# A nanobody against a Janthinobacterium tetratricopeptide repeat protein

Target sequence: MIPLATEKMSKMQEIGRQARAEIAAGNPDAAQALLEKAWQLIPLPRAQCHDSVSLARGALRLMAFSGKPSLALRWISELENLPVSDLDPGPDFLQGVTYYELCDLRRAYEHFQRSFTMSKGRCFVDEDPKYLAFYREHAAKGK

Starting nanobody (VHH): QVQLQESGGGLVQPGGSLRLSCAASGTTIEGNLMGWYRQAPGKERELVASIFDEEYIWYAESVEGRFTISRDNVKNTLYLQMNSLKPEDTAMYYCRDELTQSWGQGTQVTVSS

In silico complex, binder last:
């Protein structure tokens, strides 16, 4: 894994602060544009740069909770091409959130179930309780 | 309203055992994600064990092998069996209903020579 140069890391951190501010202001498209700029700072092949997973995962979280969750699909696609740990429940939880907010409840449940199984439920702790309520209802129907 | 009442704390010597209970009302622990947390003075509250059913039980690394979470669905009560207690297990212990995010009042566990 190749680290970013210090100058690029500083620029990426500033862009991240700006993107979070745009989300707080209700501007998800502006936040996405900023995250695309940060993404362009990561050299190719991105799978060899250790910041690529961190950025894509952080972008997925920002967009999944942005009020315009369709923007999260972009980052789900990128994570499929990156070396994400098979033991990390985070990407599946965030895909669950994304599909839930897009009203694709079948996919939401499938991703939540994978994340639940990996984390034994910890993926839901301190998150909006509606996601655990949704998972619990669908898990009970499957029994 | 959800109410959670912990009991069973106390003073024990290192290597001793305690069994904590959490009586629940206003919620049903069967088919629910329930957790035991602890908070030592000056530290953040941390999850030490959780249970959804017998298949989905989680323990923090610091307590695995020593603590056992369980429930009695008839009594609607959550338990934490704590064996081989260490001074670093000294904390206020809380149960939590993860669905409603409700807390109990806590029970003190003190492990000291």
């Amino acid at each position: 894994m190749i680290p970013l140069a210090t100058e690029k890391m500083s620029k990426m951190q500033e862009i991240g602060r700006q993107a979070r501010a745009e989300i707080a202001a209700g501007n998800p498209d502006a936040a996405q544009a900023l995250l695309e700029k940060a993404w362009q700072l990561i050299p190719l092949p991105r799978a060899q740069c250790h910041d690529s997973v961190s950025l894509a995962r952080g972008a997925l979280r920002l967009m999944a909770f942005s009020g315009k969750p369709s923007l999260a699909l972009r980052w789900i696609s990128e994570l499929e091409n990156l070396p994400v740990s098979d033991l990390d429940p985070g990407p599946d939880f965030l895909q669950g959130v994304t599909y839930y907010e897009l009203c694709d409840l079948r996919r939401a449940y499938e991703h939540f179930q994978r994340s639940f199984t990996m984390s034994k439920g910890r993926c839901f702790v301190d998150e909006d309780p509606k996601y655990l309520a949704f998972y619990r209802e669908h898990a009970a129907k499957g029994k | 309203q959800v109410q959670l009442q912990e009991s069973g704390g106390g003073l024990v010597q290192p290597g001793g055992s305690l069994r904590l209970s959490c009586a629940a009302s206003g919620t049903t622990i069967e088919g629910n994600l329930m957790g035991w947390y602890r908070q030592a003075p000056g530290k953040e509250r941390e999850l030490v064990a959780s249970i959804f059913d017998e298949e989905y039980i989680w323990y923090a690394e610091s307590v695995e092998g020593r603590f056992t979470i369980s429930r009695d669905n008839v009594k609607n009560t959550l338990y934490l069996q704590m064996n081989s207690l260490k001074p670093e297990d000294t904390a206020m212990y809380y149960c939590r209903d993860e669905l409603t995010q409700s807390w109990g009042q806590g029970t003190q566990v003190t492990v000291s020579s």

The target is a tetratricopeptide repeat protein, possibly one domain of it, from an unclassified Janthinobacterium. The site comprises two helical stretches and the loop between them, running from F116 to R136. Numbering is sequential along each chain, with no antibody scheme, and every residue numbered 116 or above is the target's.

At the start, the binder's CDR2 rests against F116 and K120, while framework L47 and CDR2's W58 flank R122. Binder L33 and L99 meet L132, and R96 forms a salt bridge with D126.

All structures and binding effects here are inferred by computation, not observed. Each candidate is one edit to the incumbent, the best design so far.

## CDR2 and the surface around F116

The first candidate is F52→Y, at a binder ring that lies against target F116. It is predicted to weaken binding greatly, and no reliable pose emerges. The added hydroxyl may be hard to accommodate on a nonpolar surface.

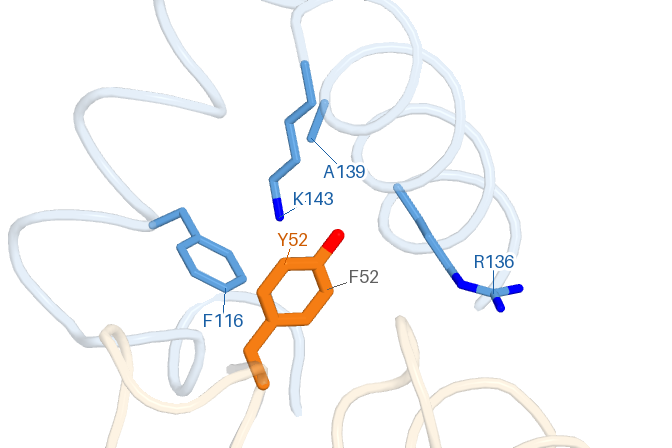
F52→Y overlaid on the incumbent's pose near F116, R136, A139 and K143, with the old side chain gray, the new one orange and target residues blue. Throughout, dashed lines are the polar contacts of just the one model drawn; the text goes by what most predictions agree on, which may be fewer bonds.

D53→R reverses the charge of a binder residue with no consistent target contact. The candidate is far inferior by the score and cannot be placed with confidence. Contacts offer no explanation, though the aspartate might help shape CDR2.

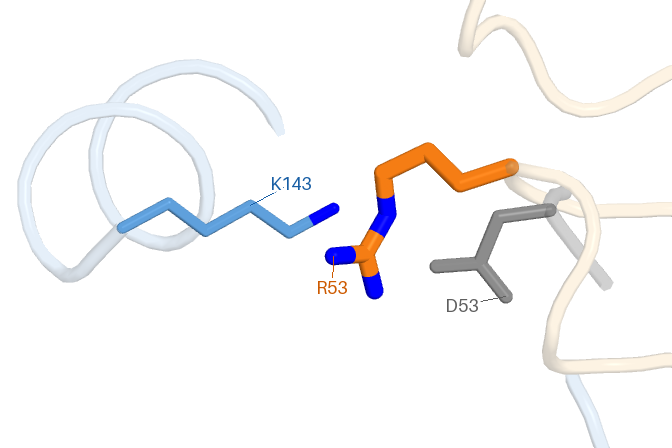
D53→R superimposed on the incumbent's pose, with target K143.

Y56→G removes a binder ring that sits against target F116 and T117. This is predicted to strengthen binding, and the candidate becomes the incumbent. Glycine only grazes F116 and K120, and binder I57 loses its backbone hydrogen bond to K120, but F52 gains contact with Y135 and R136. Removing bulk probably lets CDR2 settle with F52 better seated.

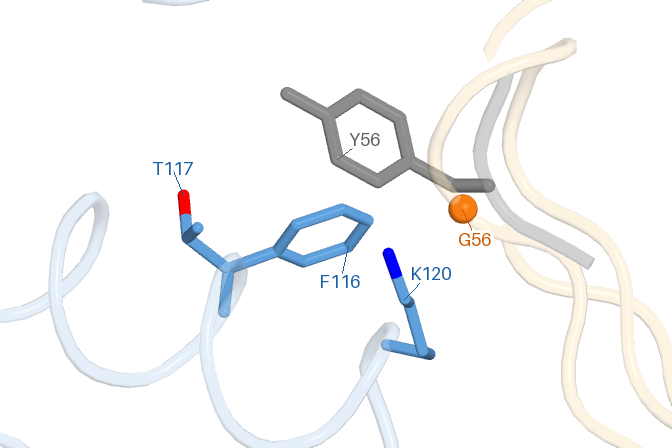
Y56→G beside target F116, T117 and K120.

## CDR1, CDR2 and the two sides of the site

G31→W puts a large ring in CDR1, where the glycine backbone hydrogen-bonds to target R136. The edit is predicted to be severely damaging, and the pose becomes uncertain. Tryptophan may crowd the helix or prevent a backbone shape that glycine allows.

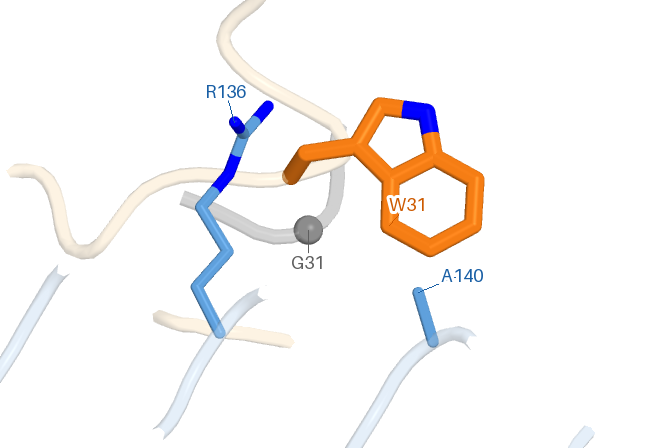
G31→W laid onto the incumbent's pose near target R136 and A140.

Binder I57, now only brushing target K120, is the site of I57→P. The result is inferior by the score. Proline keeps the same marginal contact, so the cost may come from restricting the CDR2 backbone and removing its amide hydrogen.

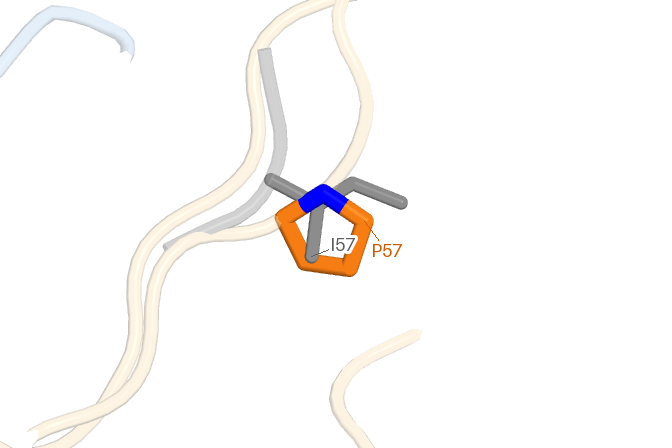
I57→P, with no target residue near enough to be drawn.

N32→E adds a negative charge in CDR1, where the asparagine lightly touches target R136. This candidate is predicted to bind much more weakly. The glutamate lies along R136 and forms a salt bridge with it, but G31 loses its backbone hydrogen bond to that arginine. An exposed ion pair may be a poor trade for the backbone contact.

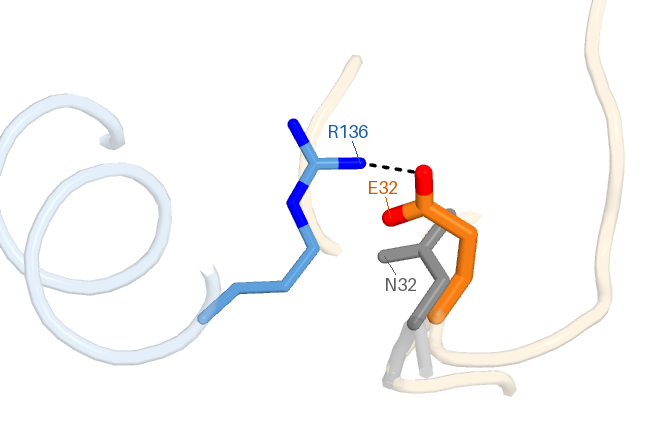
N32→E next to target R136.

G56→R restores a long side chain where the binder's glycine skims target F116 and K120. A large weakening of binding is predicted, with no dependable pose. Since glycine outranks both tyrosine and arginine, space seems limited here, and a positive charge near K120 may add to the problem.

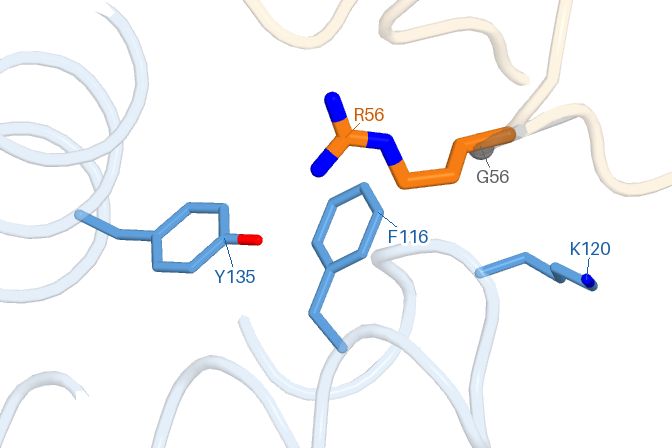
G56→R overlaid on the incumbent's pose among target F116, K120 and Y135.

## The surface around L132 and the D126 loop

L99→I changes the branching of a CDR3 side chain that nestles against target L132, A133 and R136. By the score it is far inferior, and its placement is unresolved. Isoleucine is similarly hydrophobic but branches nearer the backbone, which may spoil the fit against the helix.

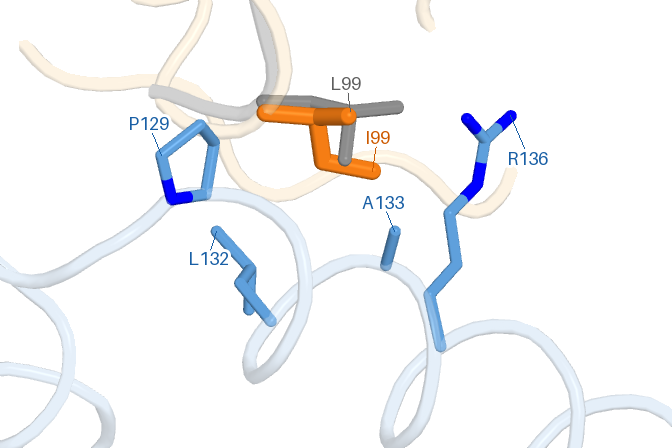
L99→I with target P129, L132, A133 and R136.

E98→D shortens a CDR3 acid that makes only glancing contact with target V125 and L132. The edit is predicted to be very damaging. Aspartate hydrogen-bonds to the backbone of D126 but brings its negative charge close to that residue's own.

Elsewhere, binder N32 gains a hydrogen bond to R136, and L33 shifts from G121 to F124 and V125. F52 loses Y135 and W58 loses K120. Charge repulsion and these losses plausibly outweigh the new bonds.

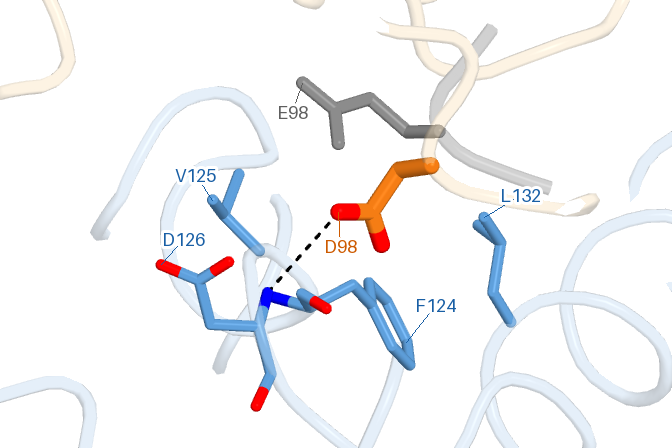
E98→D among target F124, V125, D126 and L132.

L33→I alters a CDR1 leucine seated against target G121 and L132. Binding is predicted to weaken sharply. Isoleucine touches V125 and L132, and binder Y37 and S50 gain hydrogen bonds to R122. However, F52 loses Y135, L99 loses A133, and Q101 loses its hydrogen bond to the E127 backbone. The different branching seems to shift the binder at the expense of several contacts.

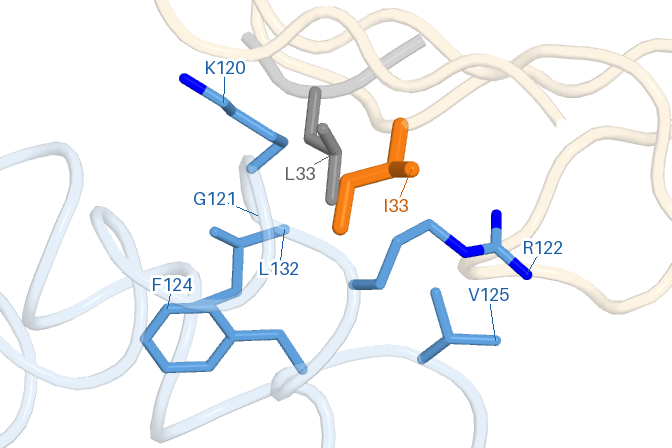
L33→I with target K120, G121, R122, F124, V125 and L132.

## CDR2 along the R136 helix

F52→Y is tried in the G56 background, where the binder's phenylalanine contacts target F116, Y135, R136 and A139. It is far inferior by the score, again without a trustworthy pose. The same result in both backgrounds suggests that the hydroxyl lacks either room or a polar partner.

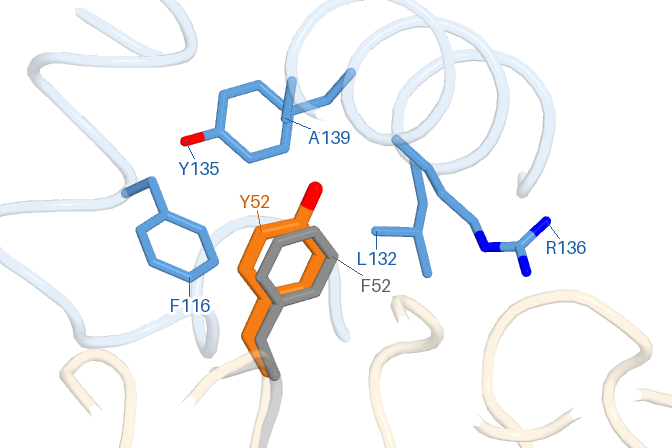
F52→Y superimposed on the incumbent's pose amid target F116, L132, Y135, R136 and A139.

D53→S substitutes a small neutral side chain for a binder aspartate that now just reaches target K143. The candidate is predicted to bind far more weakly and has no clear placement. So faint a contact hardly explains this, but the charge or its effect on loop shape may matter.

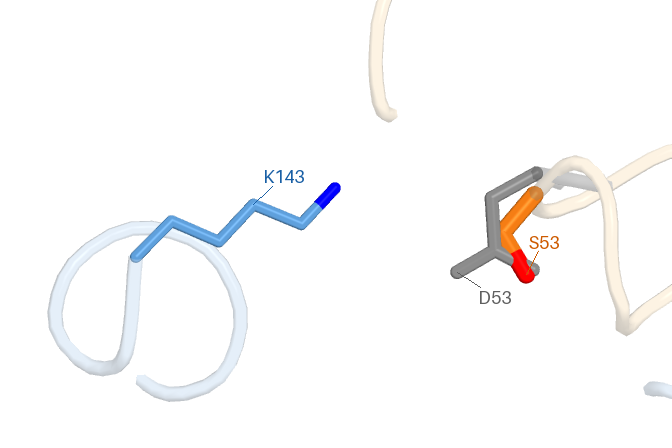
D53→S laid onto the incumbent's pose near target K143.

D53→W puts a bulky aromatic at the same binder position on the fringe of target K143. This too is predicted to be highly damaging, leaving the pose undetermined. Positive, small and aromatic replacements all fare badly, which points to something aspartate supplies, perhaps support for the CDR2 turn or attraction to the basic helix.

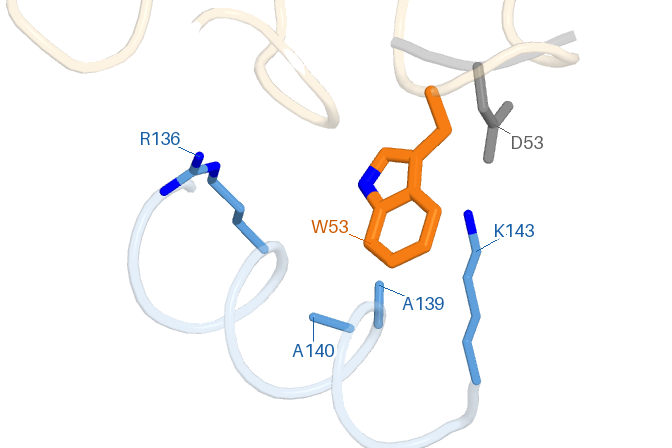
D53→W overlaid on the incumbent's pose beside target R136, A139, A140 and K143.

## CDR3 along the acidic loop

Q101→Y replaces a binder glutamine that hydrogen-bonds to the backbone of target E127. The score rates it far inferior. Tyrosine hydrogen-bonds to the backbones of F124, D126 and E127 and leans on D126 and P129, while binder L33 loses G121 and F52 loses Y135. Accommodating the ring may pull the rest of the interface out of position.

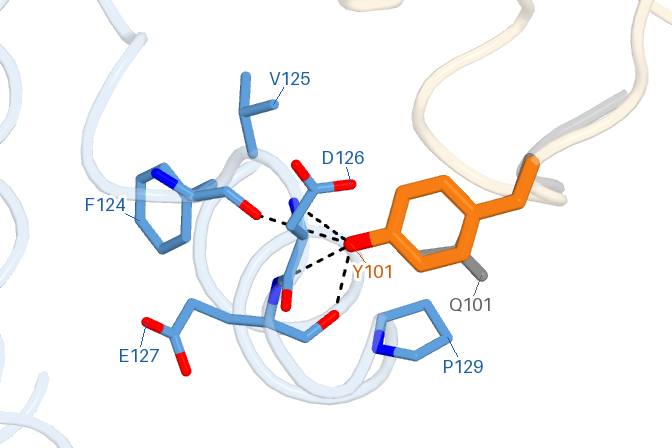
Q101→Y along target F124, V125, D126, E127 and P129.

E98→Q removes the charge but keeps the length of the binder glutamate that grazes target V125 and L132. It is predicted to be advantageous, and the candidate takes over as incumbent. Glutamine rests on V125 and hydrogen-bonds to the D126 backbone. Binder Y37 gains a hydrogen bond to D126, and L33 moves from G121 to F124 and V125, while the W58 contact with K120 and the Q101 bond to E127 disappear.

Aspartate also bonds to the D126 backbone, so the likely advantage is approaching this acidic loop without a negative charge.

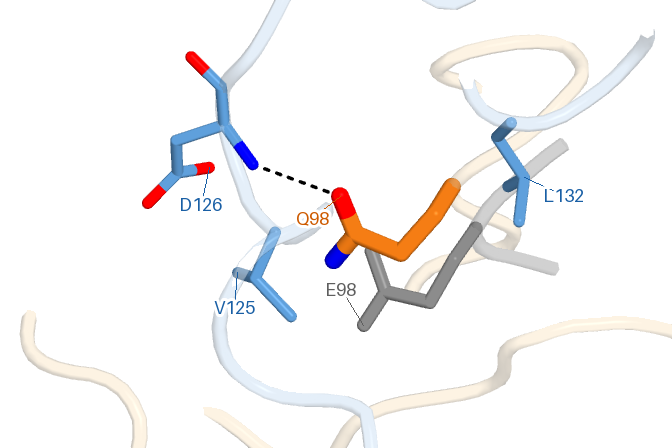
E98→Q beside target V125, D126 and L132.

## The resulting interface

The best design carries Y56→G and E98→Q. It is far superior to the start by the score, and its predicted interface is moderately confident.

Final sequence: QVQLQESGGGLVQPGGSLRLSCAASGTTIEGNLMGWYRQAPGKERELVASIFDEEGIWYAESVEGRFTISRDNVKNTLYLQMNSLKPEDTAMYYCRDQLTQSWGQGTQVTVSS

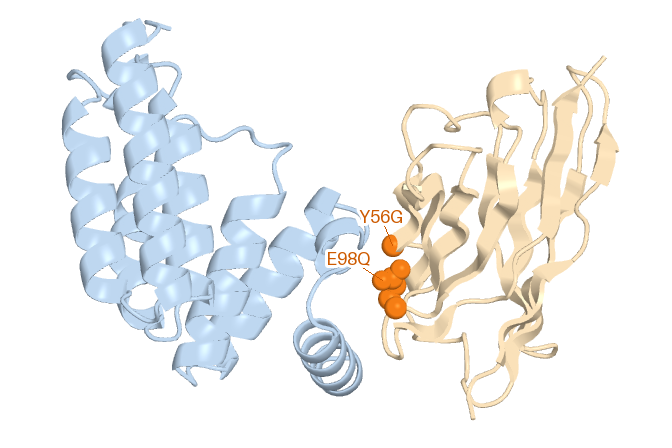
The whole final complex, with the target pale blue, the binder pale orange and side chains that differ from the start as orange spheres.

## What this target wants

The predictions favor a precisely shaped hydrophobic center. Binder F52 lies against target F116, Y135 and R136, L33 against F124, V125 and L132, and L99 against L132 and A133. Phenylalanine and the two leucines are preferred even over their close relatives tyrosine and isoleucine.

At target D126, the models favor the R96 salt bridge and neutral hydrogen-bonding partners, Y37 and Q98. Binder L47 and W58 cover R122, although these two positions, like 37 and 96, are untested. Glutamine is preferred to tyrosine at 101, beside target P129.

Around the edges, the predictions favor glycine at binder positions 31 and 56, asparagine at 32, aspartate at 53 and isoleucine over proline at 57. They disfavor bulk at the glycines, acids close to target D126, and new salt bridges or hydrogen bonds that come at the cost of G31's backbone bond to R136 or F52's contact with Y135.